The target is a DUF7344 domain-containing protein from Halovivax.

Target sequence: MEWHRFETTLARQQFAGDESIPSDVFDILSSEDARYTVYALAHDPDQTLSQLADFVVGFTAMRSGTITTPADHENVRIRLHHAVLPKLDAAGYVTYDRSSRTIEAAPRHDTVNAALGLAR

Starting minibinder: MSKVRRLFRLHRRFKRRVGPDDELAYELLYYALLAVFRADPRPEAEERVRRIRERVREDPEAARIADEVIEVIRA

Backbone model:
Amino acid sequence: MEWHRFETTLARQQFAGDESIPSDVFDILSSEDARYTVYALAHDPDQTLSQLADFVVGFTAMRSGTITTPADHENVRIRLHHAVLPKLDAAGYVTYDRSSRTIEAAPRHDTVNAALGLAR
Amino acid sequence: MSKVRRLFRLHRRFKRRVGPDDELAYELLYYALLAVFRADPRPEAEERVRRIRERVREDPEAARIADEVIEVIRA
Repeated sequence: MEWHRFETTLARQQFAGDESIPSDVFDILSSEDARYTVYALAHDPDQTLSQLADFVVGFTAMRSGTITTPADHENVRIRLHHAVLPKLDAAGYVTYDRSSRTIEAAPRHDTVNAALGLAR
Repeated sequence: MSKVRRLFRLHRRFKRRVGPDDELAYELLYYALLAVFRADPRPEAEERVRRIRERVREDPEAARIADEVIEVIRA
């Protein structure tokens, strides 16, 4: 249900040019990994890299119709660590501590979630 | 707590019981998410979780976690 609202909100911004979503966050959401990542972090912003990778791989598998493997999890972890999480950190959505591999909400977290239709 | 958050917390617990490299944990997650998010012709997804529950019946903690996943699916 929440996923539907999220997809609808992104489509509206792309189609109508509505600037309710910050452009730096919207640009990040062009990739599927980033979309699943933001959806997961809206549900639980306090995670480790490994826990977040389970979210992302799980949704990818469910949407693709193929069961994931531990190797798929490792590949997702690498992409999150090197690309997705640094971008979300720079955008002020989360704080990603590279040394401890932990994530927590940053000041823009709740406002961005609301703009994306992910707020409760 | 949302269904999504509950499923991933249960999945983390299940992984700890069966091992992080055990494909059974990822199979559980896959069918649990299908059951919660797809109201399409995958009616057997809950049944696949029950089969996983049977496969781990000799580990009471793993079986309990699978039962809790079924509860989330049905809620």

Structures and outcomes here are computed rather than measured, with each sequence change judged by its predicted interface.

## Design 1

With S2Q, V4F and L33W, the binder ranks lower than the starting design. On its first helix, F4 adds target Y39 to valine's contacts with H43 and F55. On its second, W33 reaches target F55 and F59 as well as G58 and M62. However, Q2 loses serine's hydrogen bond to target H43, and binder R5 loses its salt bridge to target D44, which may outweigh the added packing.

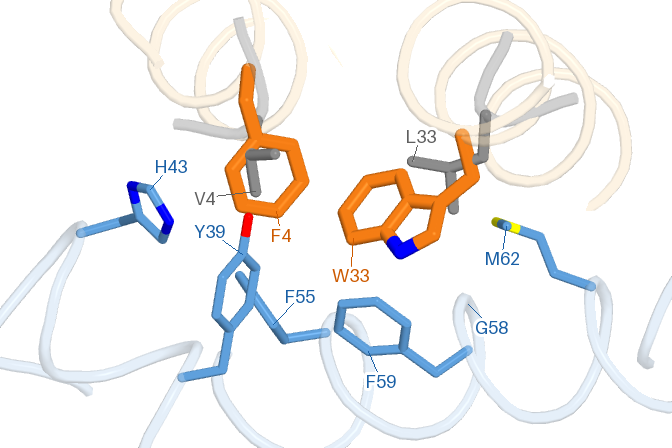
V4F and L33W near target Y39, H43, F55 and M62, with old side chains gray, new ones orange and target residues blue. Only one of the repeated predictions is pictured each time, with dashes for its possible hydrogen bonds; a bond that most other predictions lack is treated as absent in the text.

## Design 2

V4F with E27D underperforms the starting design in silico. Binder position 27 only grazes target I67 either way. F4 trades target F55 for Y39 and F59, and binder R5 again loses its salt bridge, suggesting that the bulky ring disturbs its neighbor.

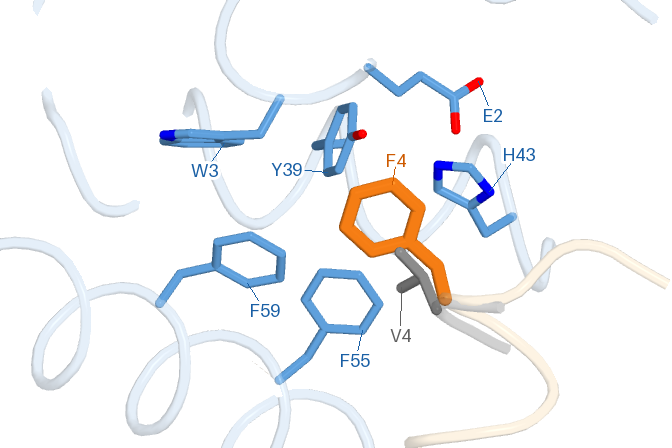
V4F beside target Y39, H43, F55 and F59.

## Design 3

F8M and F37H bring a predicted gain and form the new running best. The flexible M8 keeps target F55 while exchanging D54 and F59 for A40. H37 retains phenylalanine's packing against target F59 and M62, adds M1 and Y39, and hydrogen-bonds to Y39. A polar ring seems to suit this spot, though either replacement could drive the gain.

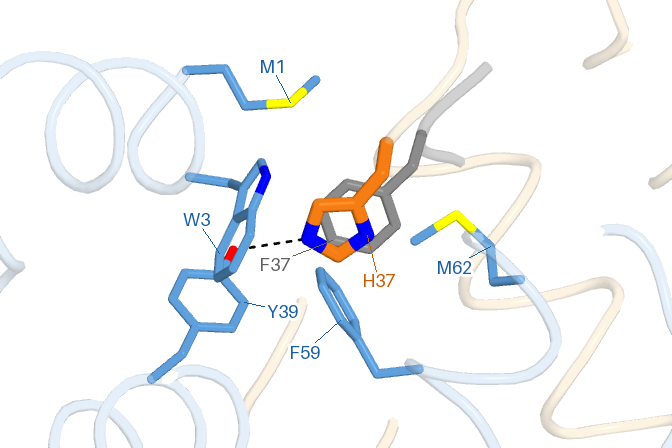
F37H among target M1, Y39, F59 and M62.

## Design 4

Adding V4I, H11Q and E23P leaves the ranking about level, so the running best stays. I4 keeps target H43 and F55 and reaches Y39, while Q11 loosens histidine's contact with target D54. Binder position 23 has no lasting target contact in either form.

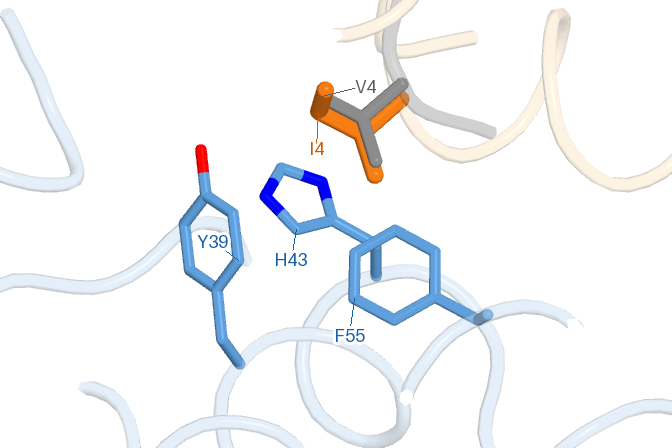
V4I next to target Y39, H43 and F55.

## Design 5

The combination of V4I, H11Q and Y30K outperforms the running best in silico and takes its place. I4 rests on target H43 and F55, as valine does, and Q11 only brushes D54. K30 keeps tyrosine's contacts with target A61 and M62, gives up I67, and hydrogen-bonds to the T66 backbone. Lysine can pack with its carbon chain while its tip bonds to a carbonyl. Comparison with design 4 points to Y30K, although the absence of E23P could also matter.

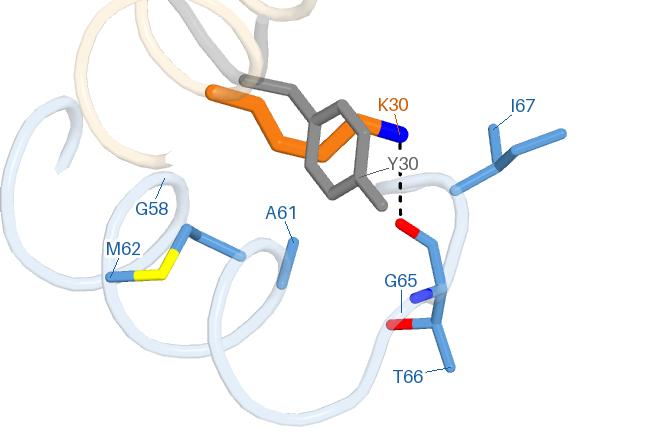
Y30K near target A61, M62, T66 and I67.

## Design 6

K15Q, Y26R and E27M produce a large predicted loss. The binder cannot be placed reliably, so its new contacts are unknown. In the running best, K15 forms a salt bridge with target D54, and Y26 lies against target D54 and H73. Removing both that charge and that ring may undermine this patch.

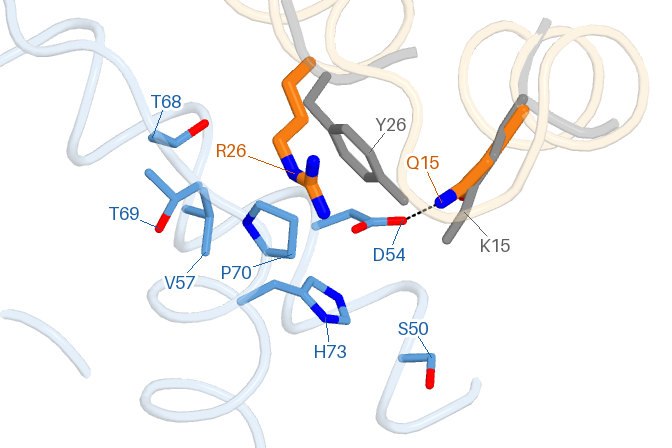
Y26R and K15Q with target D54, P70 and H73.

## Design 7

A binder carrying I4L, H37M and R38W ranks far lower. L4 adds target Y39, M37 adds W3, and W38 meets target M62 and R63 where arginine has no stable partner. Yet methionine cannot keep histidine's hydrogen bond to target Y39, one possible cost that the extra hydrophobic contact fails to repay.

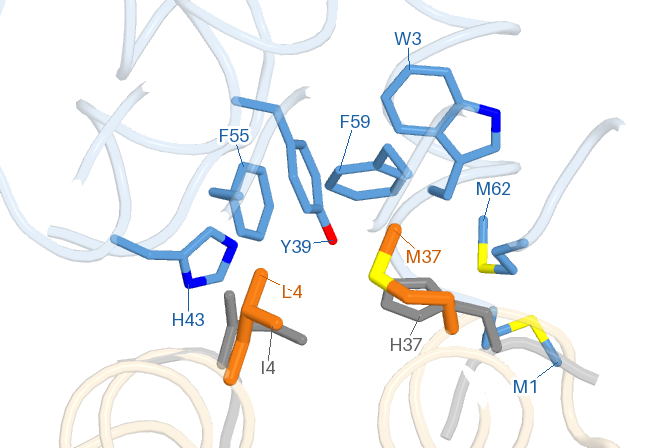
H37M and I4L among target W3, Y39, H43 and F59.

## Design 8

Together, K15R and L29N underperform heavily in silico. R15 preserves the salt bridge to target D54, while N29 swaps leucine's packing on target F55 for a hydrogen bond to the D54 backbone. Since the charge pair survives, the lost hydrophobic contact is the likelier cause.

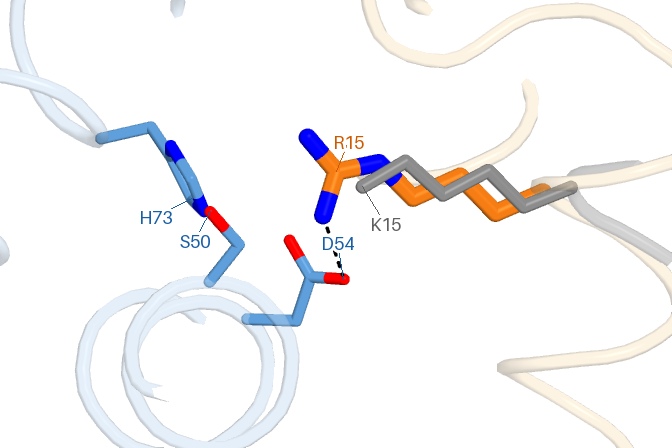
K15R beside target S50, D54 and H73.

## Design 9

R5H, R9Q and L29E rank far below the running best, with no dependable binding arrangement. They replace an arginine lying against target H43 and D44, another paired with D44, and the leucine on target F55. Less positive charge near an aspartate and a new carboxylate near a phenyl ring could both hurt.

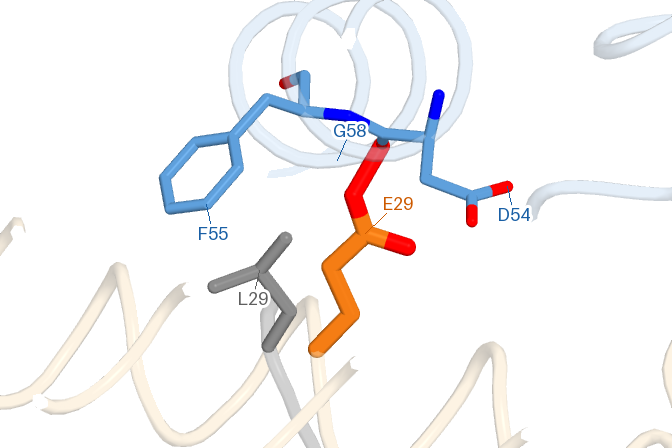
L29E near target D54, F55 and G58.

## Design 10

For R9Q, R12N and L33E, the predicted loss is large and the binder's placement uncertain. Both original arginines form salt bridges with target D44, and R12 also hydrogen-bonds to target Q47. Neutral amides cannot supply those charges, and glutamate is probably a poor substitute for leucine against target F55, F59 and M62.

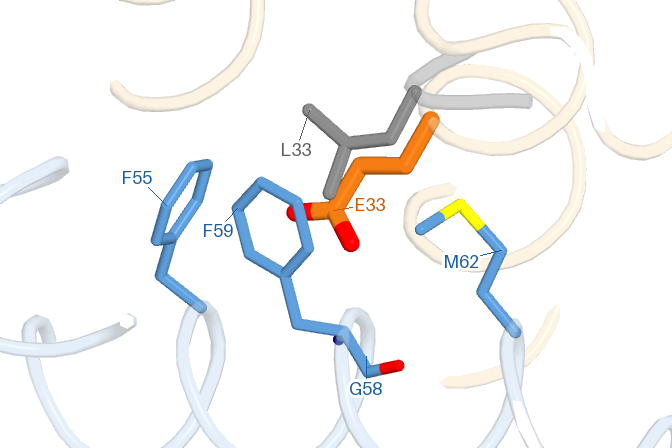
L33E with target F55, F59 and M62.

## Design 11

Pairing I4F with L34A sends the design far down the ranking. F4 leaves target F55 for Y39, A40 and F59, while the short A34 scarcely reaches target M62, leucine's partner. Binder S2 also loses its hydrogen bond to target H43. Crowding at one site and a gap at the other may both contribute.

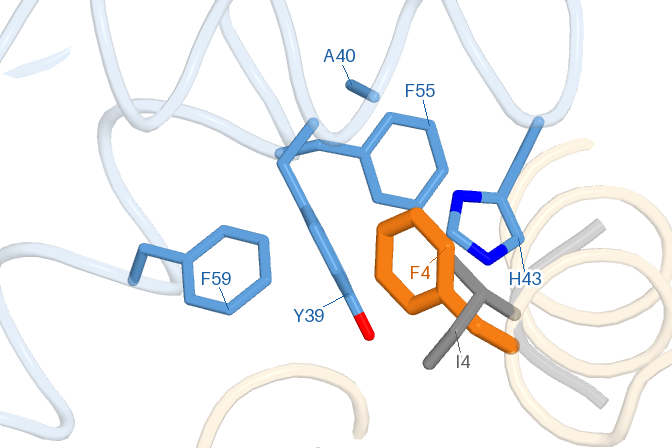
I4F among target Y39, A40, H43, F55 and F59.

## Design 12

R5S, L33K and H37R give a steep predicted loss, and no trustworthy complex emerges. Serine is much shorter than the arginine that lies on target H43 and D44. The other replacements put positive charges where binder L33 and H37 cover target F59 and M62, a nonpolar surface that probably suits neither sign of charge.

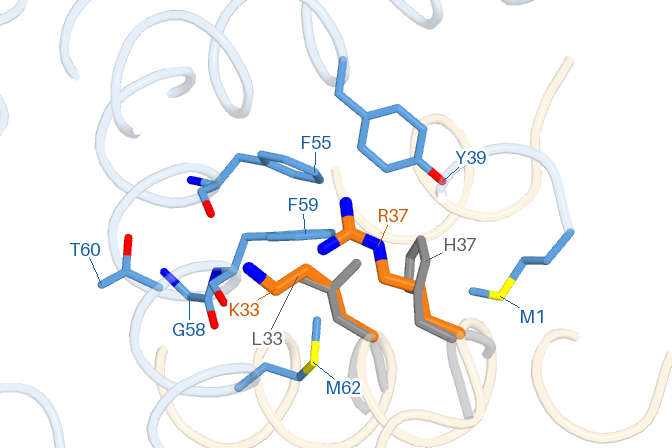
L33K and H37R, laid onto the earlier design's pose, near target Y39, F55, F59 and M62.

## Design 13

With Y31E, P41L and R55E, the design ranks higher and becomes the running best. Binder position 31 lies on the second helix, and 41 and 55 on the third. None holds a target contact before or after, so the contacts do not explain the gain.

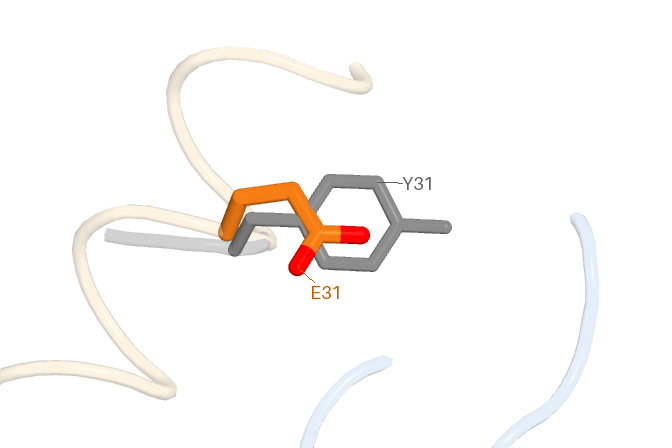
Y31E, with no target residue close enough to be drawn.

## Design 14

I4N and L29V underperform the new running best by a wide margin in silico, leaving the binding geometry unresolved. Both original side chains touch target F55, and I4 also meets target H43. Polar asparagine and shorter valine may deprive that phenyl ring of cover from both helices.

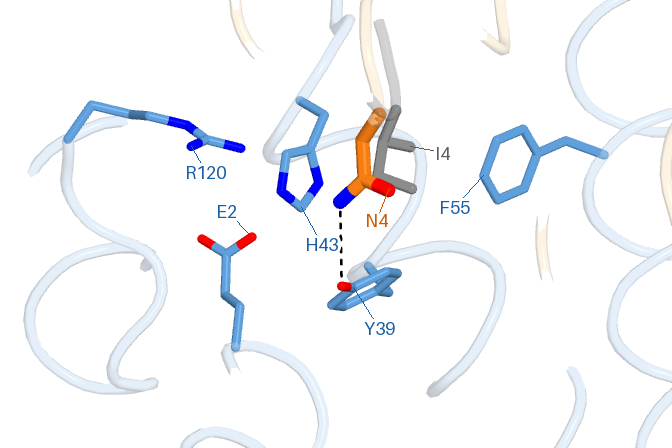
I4N beside target Y39, H43 and F55.

## Design 15

R9P, R12Y and H37F rank much lower. Neither P9 nor Y12 engages the target, so the arginines' salt bridges to target D44 vanish, along with contacts to Q47 and Q51. F37 keeps histidine's packing but lacks its hydrogen bond to target Y39. Proline may also distort the first helix.

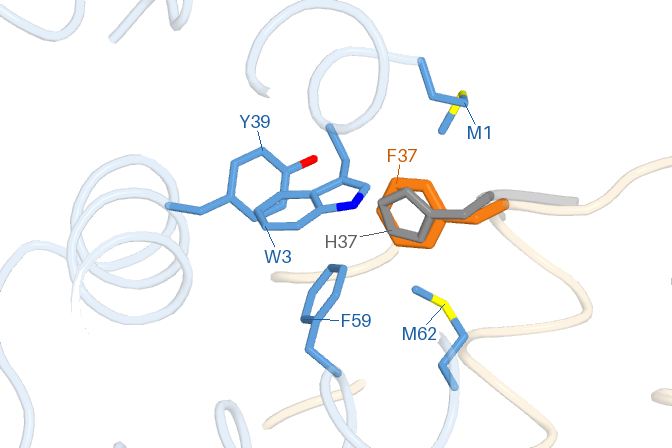
H37F among target M1, Y39, F59 and M62.

## Design 16

Introducing K15M, L33F and L34A causes a large predicted loss, with no reliable fit to inspect. Methionine cannot replace lysine's salt bridge to target D54. Enlarging one leucine and trimming the other may also spoil their match to target F55, F59 and M62, even though both sites stay nonpolar.

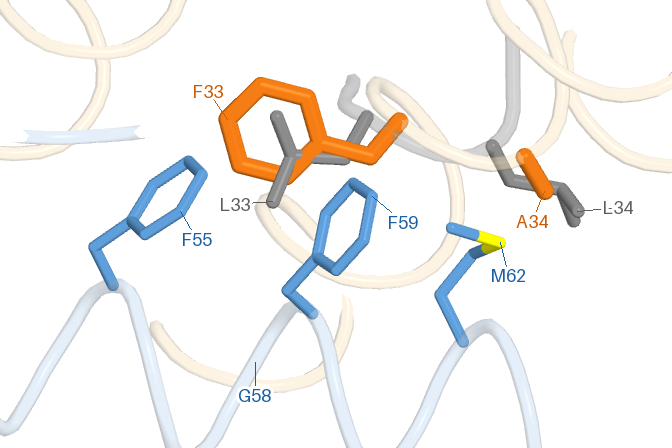
L33F and L34A near target F55, F59 and M62.

## Design 17

I4F, M8F and Y26E underperform sharply in silico, and the modelled complex is too uncertain to give new contacts. Two rigid rings may crowd the space that binder I4 and M8 fill against target A40, H43 and F55. Glutamate might also repel target D54, which the original tyrosine touches.

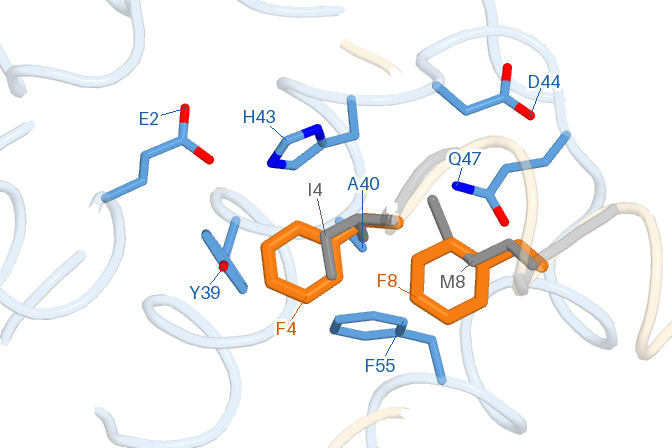
M8F and I4F, laid onto the earlier design's pose, near target A40, H43 and F55.

## What the predictions favor

Design 13 is the overall best and ranks far above the start, carrying V4I, F8M, H11Q, Y30K, Y31E, F37H, P41L and R55E.

Final sequence: MSKIRRLMRLQRRFKRRVGPDDELAYELLKEALLAVHRADLRPEAEERVRRIREEVREDPEAARIADEVIEVIRA

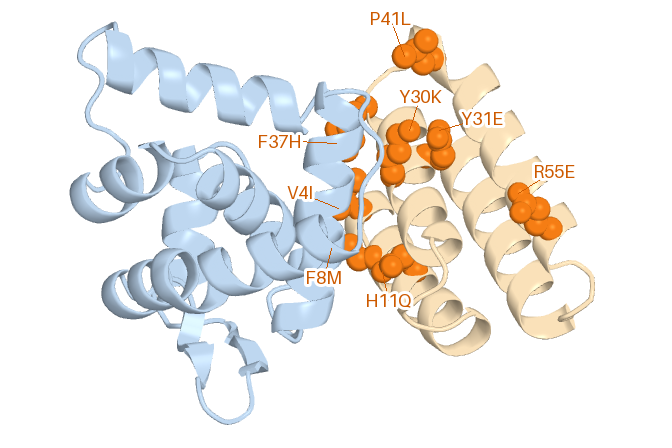
The final complex, with the target pale blue, the binder pale orange and side chains that differ from the start as orange spheres.

Because replacements come in groups, preferences at single positions remain inferences. The predictions favor medium-sized nonpolar side chains over the target's F55, F59 and M62, supplied by binder I4, M8, L29, L33 and L34. Around this core, they favor positive residues facing the target's aspartates: binder R9 and R12 pair with target D44, and binder K15 with target D54.

Elsewhere, the favored side chains combine packing with polar character. Binder H37 both packs against and hydrogen-bonds to target Y39, binder K30 lies along target A61 and M62, and binder Y26 covers target D54 and H73. Target H43 is held by binder S2 and R5.

The changes to avoid are those that recur in predicted losses: phenylalanine at binder position 4, polar or charged residues at 29 and 33, aromatics at 33, alanine at 34, and removal of the salt bridges or of H37. On this target, the predictions favor a close fit with its polar links intact over added bulk.